Substitutions in a minibinder against 3-oxoacyl-ACP synthase

The target is 3-oxoacyl-ACP synthase from Streptomyces.

Target sequence: MTSFAAVSTYLPPSVPISELREESPLDAGMARRFQRFYGLASVCRDPERTEAELLLAAAAKLDGLRGREERVRYLVQARTFVSSRPDPTSALRDIGRELGLSNATAFSVAGQACASGLQAVDICGRLLAADADPDALALVLTGEKTFTPVARCVPRSNVGGEAAAAVLVRRGGTADGDRVLGRAVRTYGEYHAEAITGEASSAEFNKLYPEALGEVLLAACADSGVTLDDIDLIIPHSVNTISWKAVADRFGFPVERIFLDNIPVTGHCFAADPFINYGTAGQLGRLRPGARYLLTAVGLGATYSAMVVEH

Starting binder: MYIEITAVFQSEEAQKKFLKKFKKYLEDEAKKNKGKKDAYTLVFKILDEHGELQQLEEIVIYRDD

Co-folded model of the target and the binder:
């Protein structure tokens, strides 16, 4: 069984999307449509921090890492975007040295775009279950910069946010909260948009989206031995509000039980979204002991992922 | 489904142990999704300390129709 030992985040100051009009493909008309119809307003930006510095900022706030650095057996970066660098792990290994993770194997997980964060947690849970030391930990880091057109903005979908999450993962089997009860992953349409095109939303994708997402939510609940009615709050990926209203309407799920508070504040922070939203929901007192939460992510191409967590 | 893992290992034994765990992970995932027409592809990029590719391992598991 997999558990979150801790979750922390770094959210840079927000910038109004009207001030990002020079970031191709985002322009003034597009910014107005995002504000009017998609529930966007501001997004996180940190012009002074690198990706590695964002990840370190999140890790620095992580409860339970200090004094336990030697227990970390896996240091994992979940990547939404495929790196063009020859060694995408060199910065991750530098992060490991900075954090004192002397016993960690460092690796990156990619290929599922924004769903890579939940994928990395599941992989870590399976690796820890096979570890000889029951007290072994894994550290998942995720968060990205908006240097490319597709990272800055996906037309008719989202504006990218620069933020980071750190998730400390442990072997379950305790009565502690934040236990993963089950999950589901579903891949629809094997076609992937090129990262450089920025054309992630097609008519076929938009038609399929509410049905595919709802199916994965139900499948994750079934895998967890619960129903959608047993879910206190959906903790979603933060692309926009209109797509979530469509899912809510189709499946009869109350929109007020979907945590949408960060969409106008952070923008879409890629694979970090579900963890950022889990962290914010916790800070707002929305995570009640023994209640169940449904973390979701959708990666372009498309991968739909959901995970039930009992707090 | 496509999963790309990139890592650096200090020994061939450490690499083999790590890959064995991921083969088991994929096999367990394939069983969980039995009856769906899909393939799981896991790509390992094993690099040296300088970022040069030492080995590329591709694991493909087909599920029953």
């Amino acid at each position: 069984m997999t558990s979150f030992a801790a979750v922390s985040t770094y959210l840079p100051p927000s910038v109004p999307i009207s001030e990002l009009r020079e970031e191709s493909p985002l322009d003034a008309g597009m910014a107005r449509r995002f504000q009017r119809f998609y529930g966007l307003a501001s997004v996180c930006r940190d012009p002074e921090r690198t990706e590695a510095e964002l990840l370190l900022a999140a890790a620095a706030k992580l409860d339970g890492l200090r004094g336990r650095e030697e227990r970390v057996r896996y240091l994992v970066q979940a990547r939404t975007f495929v790196s063009s660098r020859p060694d995408p792990t060199s910065a991750l290994r530098d992060i490991g040295r900075e954090l004192g993770l002397s016993n960690a194997t460092a690796f990156s997980v990619a290929g599922q775009a924004c769903a890579s964060g939940l994928q990395a947690v599941d992989i870590c849970g399976r690796l820890l279950a096979a570890d000889a030391d029951p007290d072994a930990l894994a550290l998942v880091l995720t968060g990205e910069k908006t240097f490319t057109p597709v990272a800055r903005c996906v037309p008719r979908s989202n504006v990218g946010g620069e933020a980071a999450a750190a998730v400390l993962v442990r072997r379950g089997g305790t009565a502690d909260g934040d236990r993963v009860l089950g999950r589901a992953v579903r891949t629809y349409g094997e076609y992937h948009a090129e990262a450089i095109t920025g054309e992630a939303s097609s008519a076929e994708f938009n038609k399929l989206y509410p049905e595919a997402l709802g199916e994965v939510l139900l499948a994750a609940c079934a895998d967890s031995g619960v129903t959608l009615d047993d879910i206190d709050l959906i903790i979603p990926h933060s692309v926009n509000t209109i797509s979530w209203k469509a899912v809510a309407d189709r499946f009869g799920f109350p929109v007020e039980r979907i945590f949408l508070d960060n969409i106008p504040v952070t923008g879409h922070c890629f694979a970090a979204d579900p963890f950022i939203n889990y962290g914010t929901a916790g800070q707002l007192g929305r995570l009640r002991p023994g209640a169940r939460y449904l973390l979701t992510a959708v990666g372009l191409g498309a991968t739909y992922s959901a995970m039930v967590v009992e707090h | 489904m496509y999963i790309e893992i990139t890592a650096v290992f200090q020994s061939e034994e450490a690499q083999k142990k790590f890959l064995k765990k991921f083969k088991k992970y994929l096999e367990d995932e394939a069983k969980k999704n039995k009856g769906k027409k899909d393939a799981y592809t896991l790509v390992f990029k094993i690099l040296d300390e300088h970022g040069e590719l030492q080995q590329l391992e591709e694991i493909v598991i087909y599920r029953d129709d």

All structures and binding effects here are computed, not measured.

1. With binder threonine 6 changed to glutamate, does the candidate bind the target better or worse than the starting design? Result: Better; predicted binding improves. On the binder's first strand, Glu6 keeps the backbone hydrogen bond to target Ser108 but gives up threonine's packing against target Pro88 and Thr89. Binder Leu47 also loses touch with target Asp87, so the contacts do not explain the gain. This candidate becomes the parent, the design on which further substitutions are made.

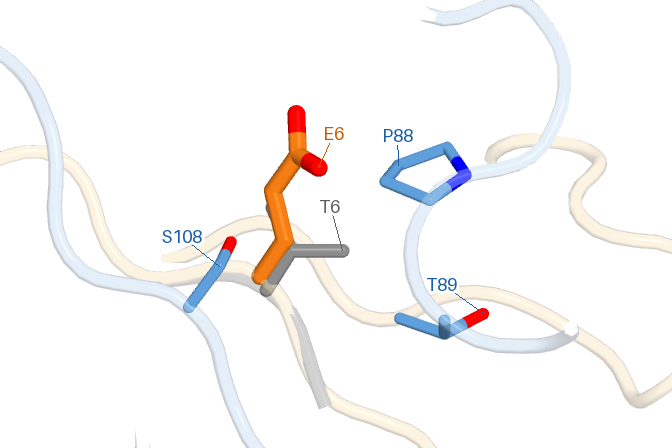
Threonine 6 to glutamate near target Pro88, Thr89 and Ser108, with the old side chain gray, the new one orange and target residues blue. Here and below, any dashes link polar atoms that lie close in one sampled model; the text follows the consensus of the predictions, so the two can differ.

2. How does glutamate 4 to leucine, with glutamate 6 to glutamine, look for binding? Result: Poor; modelled binding deteriorates. Both positions keep their backbone hydrogen bonds, and Leu4 adds contact with target Val82. Removing two negative charges may cost more than that packing returns, though neither substitution is tested alone. The parent stays.

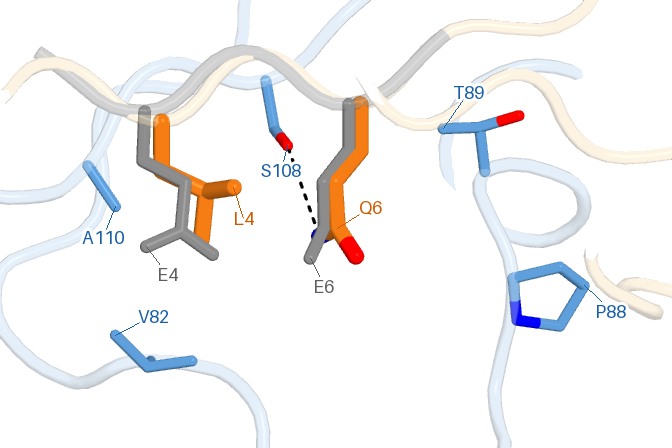
Glutamate 4 to leucine and glutamate 6 to glutamine, near target Val82, Ser108 and Ala110.

3. True or false: with phenylalanine 22 to lysine, aspartate 38 to glutamate and glutamate 58 to glutamine, the candidate binds less well than the parent. Result: True; predicted binding is far worse, and no reliable complex emerges. In the parent's first helix, Phe22 rests against target Phe107 and Ile123, while binder Asp38 and Glu58 make little or no contact. A charge on that hydrophobic patch is the likeliest culprit, but is not isolated. The parent stays.

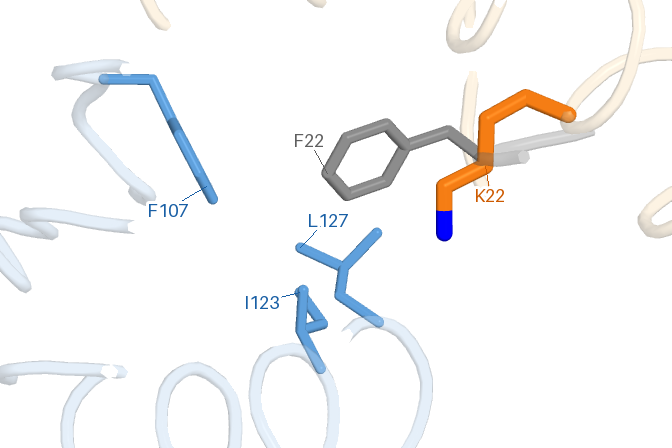
Phenylalanine 22 to lysine, laid onto the parent's pose beside target Phe107, Ile123 and Leu127.

4. Up, down or flat: how does isoleucine 5 to valine affect binding? Result: Flat, by prediction. One carbon shorter, this strand residue still meets target Phe107 but no longer reaches Val109. Binder Gly51 gains a backbone hydrogen bond to target Pro88, which may compensate. Ile5 is retained.

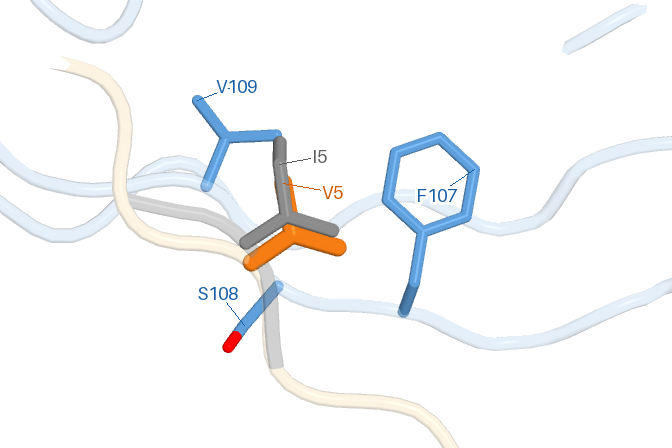
Isoleucine 5 to valine, beside target Phe107, Ser108 and Val109.

5. Would passing over glutamate 29 to tyrosine, with alanine 39 to leucine, mean missing a better binder? Result: No; computed binding declines. Binder Glu29 sits near the like-charged target Asp122, but forms salt bridges from the helix to target Arg126 and Arg183. Tyrosine only grazes target Arg183 and Val185. Position 39 makes no lasting contact either way, so the lost bridges are the probable cause. Neither substitution is kept.

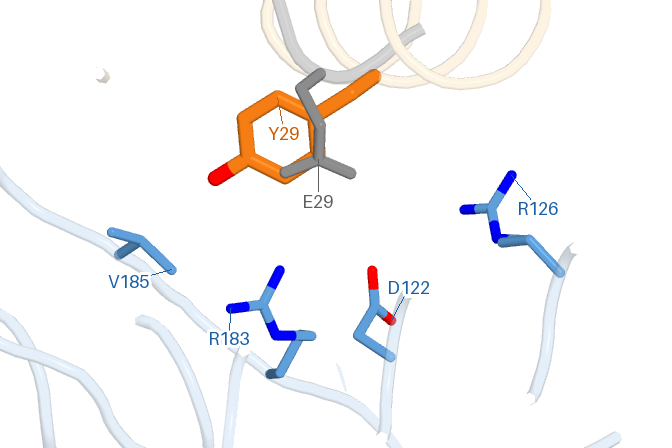
Glutamate 29 to tyrosine, among target Asp122, Arg126, Arg183 and Val185.

6. Does a candidate with tyrosine 25 to aspartate and lysine 32 to glutamate bind better or worse than the parent? Result: Far worse in prediction, with no dependable placement on the target. Binder Tyr25 hydrogen-bonds to target Gln119 and Asp122 and lies against Ile123 and Arg126, while binder Lys32 pairs with target Asp223. Each new acid could face a target aspartate, so repulsion may compound the loss of the ring. The parent stays.

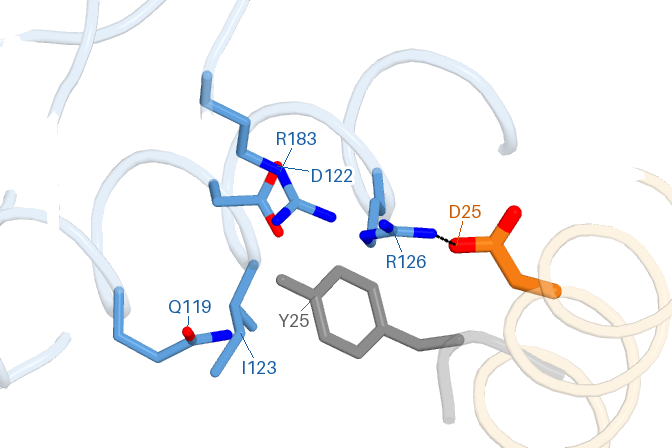
Tyrosine 25 to aspartate, near target Gln119, Asp122, Ile123 and Arg126.

7. How does lysine 32 to tryptophan, with tyrosine 62 to asparagine, look for binding? Result: Poor; binding is expected to weaken. Trp32 forfeits the salt bridge to target Asp223 and finds no stable partner, and binder Tyr25 stops packing against target Asp122. Position 62 stays out of contact, although an effect on the binder's fold is possible. Neither substitution is kept.

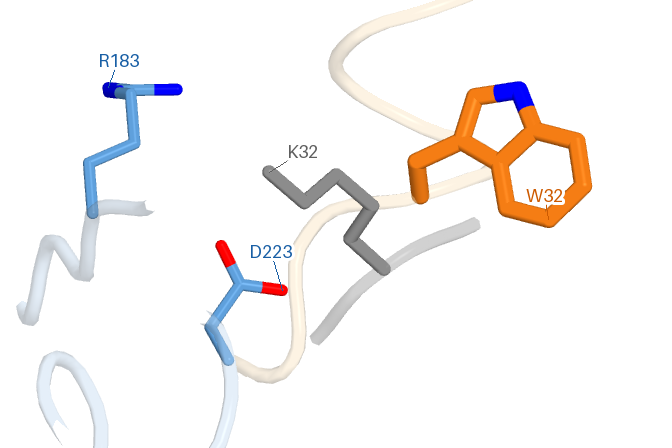
Lysine 32 to tryptophan, near target Arg183 and Asp223.

8. True or false: with alanine 14 to lysine and asparagine 33 to aspartate, the candidate binds less well than the parent. Result: False; it is predicted to bind better. From the helix, Lys14 reaches target Thr105 with a hydrogen bond that alanine's side chain cannot make. In the following loop, Asn33 only brushes target Arg186, whereas Asp33 nestles against it and hydrogen-bonds to the backbone and side chain of target Thr187. A negative charge plausibly suits that spot beside an arginine. Either substitution could supply the gain, and both enter the new parent.

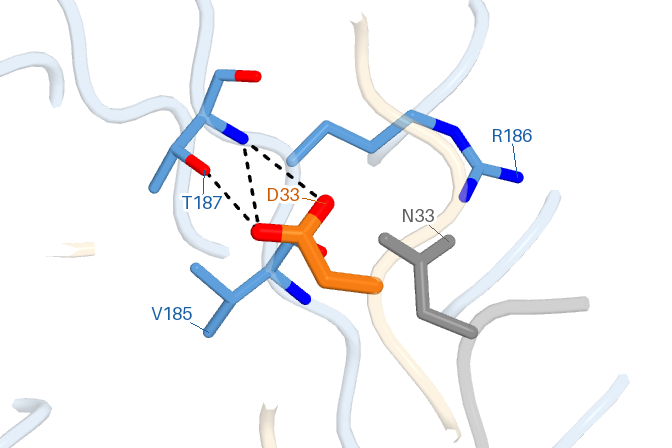
Asparagine 33 to aspartate, beside target Val185, Arg186 and Thr187.

9. Up, down or flat: how do glutamate 4 to histidine and glutamate 6 to tyrosine affect binding? Result: Sharply down, as modelled. The backbone hydrogen bonds survive and Tyr6 meets target Pro88, but binder positions 2, 4 and 7 lose their packing against target Gly111, Ala110 and Phe107, respectively. The rings may unsettle the strand, and, as in candidate 2, both negative charges are gone. The parent stays.

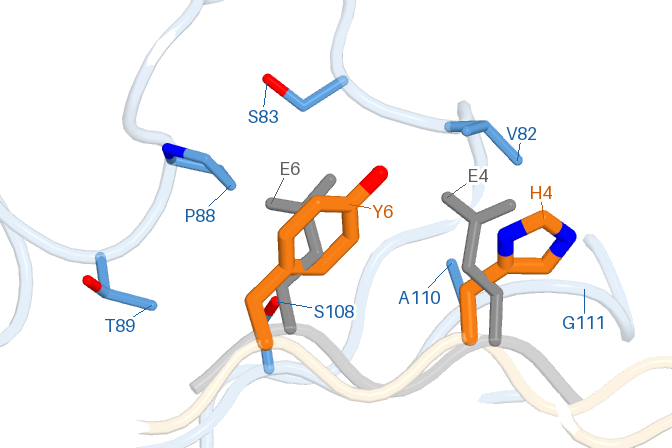
Glutamate 4 to histidine and glutamate 6 to tyrosine, near target Pro88, Ser108, Ala110 and Gly111.

10. Would skipping the combination of methionine 1 to proline, isoleucine 5 to leucine and alanine 7 to valine mean missing a better binder? Result: No; predicted binding falls steeply. Position 1 remains a marginal contact, and Leu5 loses target Val109. Both Leu5 and Val7 touch target Phe107, but binder Phe22 no longer does. The strand may be seated less well despite a new backbone hydrogen bond from binder Val8 to target Ala106. None of these is carried forward.

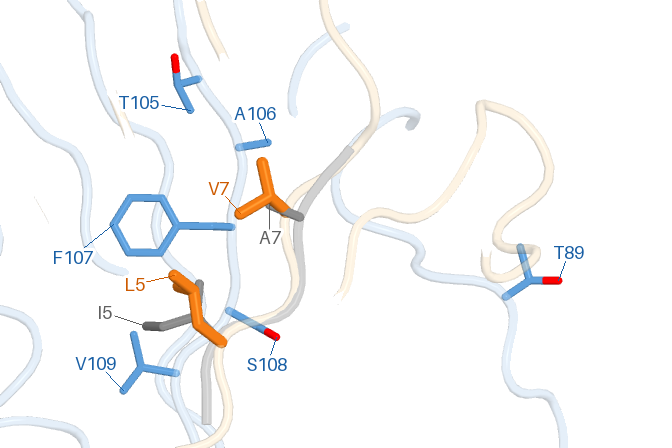
Isoleucine 5 to leucine and alanine 7 to valine, along target Ala106, Phe107 and Val109.

11. Does a candidate with tyrosine 2 to valine, glutamate 6 to valine and lysine 17 to arginine bind better or worse than the parent? Result: Better; computed binding improves. Val6 recovers the original threonine's packing against target Pro88 and Thr89, and binder Leu47 returns to target Asp87. Val2 loses contact with target Gly111 but keeps its backbone hydrogen bond to Gln112, while position 17 still has no settled partner. Valine's preference for strands may help, though credit cannot be divided. This candidate becomes the parent.

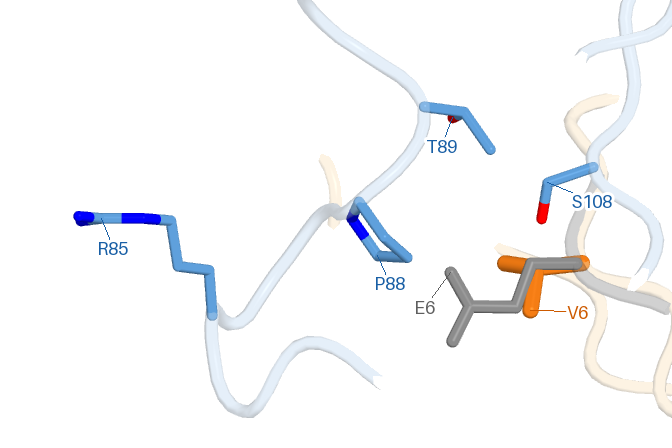
Glutamate 6 to valine, near target Arg85, Pro88, Thr89 and Ser108.

12. How does glutamine 10 to glutamate, with tyrosine 25 to leucine, look for binding? Result: Very poor; modelled binding deteriorates greatly. Leu25 still touches target Arg126 but loses Ile123 and, lacking a hydroxyl, the hydrogen bonds to target Gln119 and Asp122. Loop position 10 has no persistent contact before or after, so suspicion falls mainly on losing the tyrosine. The parent stays.

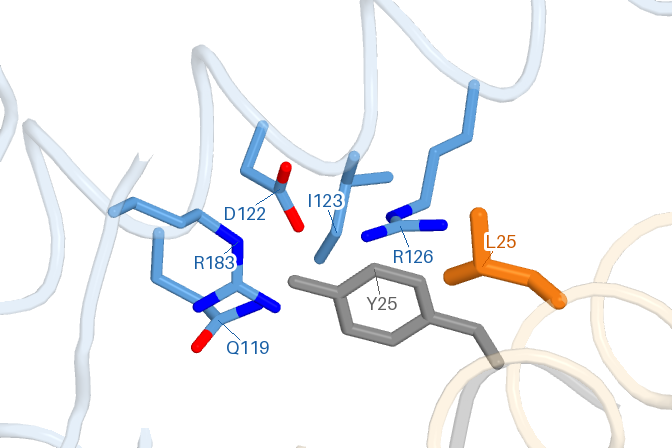
Tyrosine 25 to leucine, near target Gln119, Asp122, Ile123 and Arg126.

13. True or false: with isoleucine 5 to leucine alone, the candidate binds less well than the parent. Result: True; predicted binding is much weaker. Leu5 keeps target Phe107 and loses Val109, and binder Lys14 parts from target Thr105. Valine also loses Val109 in candidate 4 without evident cost, so that loss is an insufficient explanation. Shape may matter more: isoleucine and valine branch next to the backbone, and leucine one carbon farther out. Ile5 is retained.

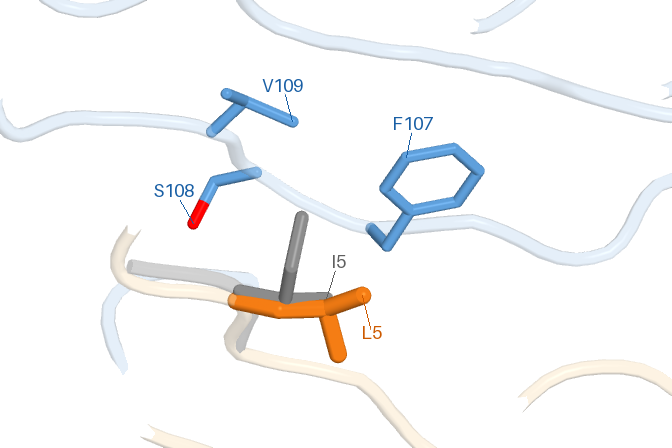
Isoleucine 5 to leucine, beside target Phe107, Ser108 and Val109.

14. Up, down or flat: how do phenylalanine 22 to arginine and aspartate 28 to lysine affect binding? Result: Far down in prediction, leaving no trustworthy bound structure. In the parent, Phe22 leans on target Phe107 and Asp28 forms a salt bridge with target Arg126. The pair probably buries a charge and turns an attraction into repulsion. Neither substitution is kept.

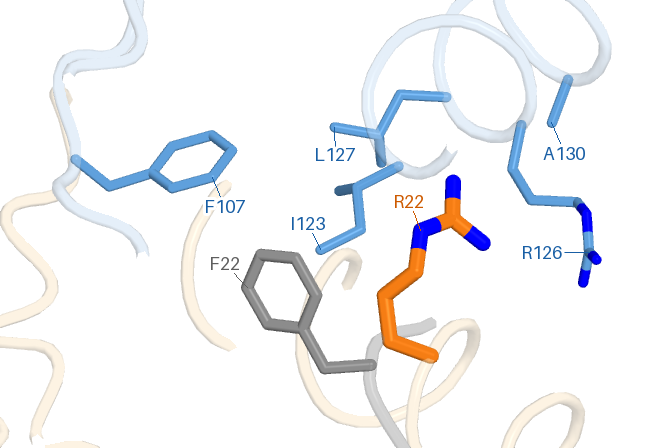
Phenylalanine 22 to arginine, laid onto the parent's pose near target Phe107, Ile123, Arg126 and Leu127.

Candidate 11 is the best overall and is predicted to bind far better than the starting design. It carries Val2, Val6, Lys14, Arg17 and Asp33.

Final binder: MVIEIVAVFQSEEKQKRFLKKFKKYLEDEAKKDKGKKDAYTLVFKILDEHGELQQLEEIVIYRDD

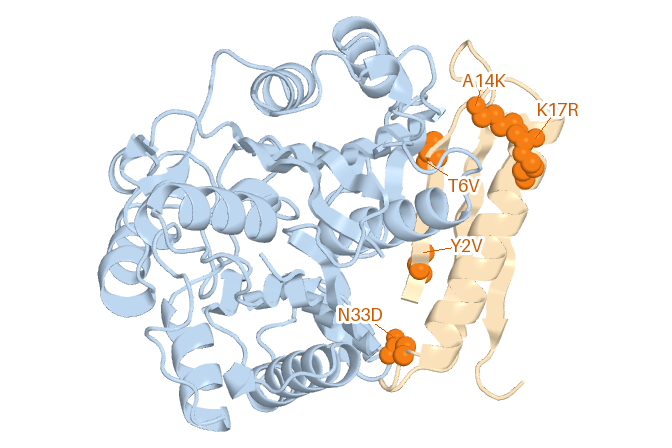
The final complex, with the target pale blue, the binder pale orange and side chains that differ from the start as orange spheres.

The predictions favor a binder strand that pairs with the backbone of target Ser108 and Ala110, with isoleucine or valine at position 5 against target Phe107. The best design keeps Glu4 and sets a compact Val6 against target Pro88 and Thr89, although glutamate also serves at 6.

Along the binder's helix, they favor an aromatic Phe22 against target Phe107, Tyr25 bonding to target Gln119 and Asp122, and acids at 28 and 29 facing target Arg126 and Arg183. Binder Lys14 and Asp33, favored as a pair, add hydrogen bonds to target Thr105 and Thr187.

The clearest thing to avoid is leucine at binder position 5. On the less certain evidence of combined substitutions, the predictions also disfavor a positive charge at 22, replacing Tyr25 or Lys32, losing the acids at 28 or 29, and replacing the glutamates at 4 and 6 together, especially with rings.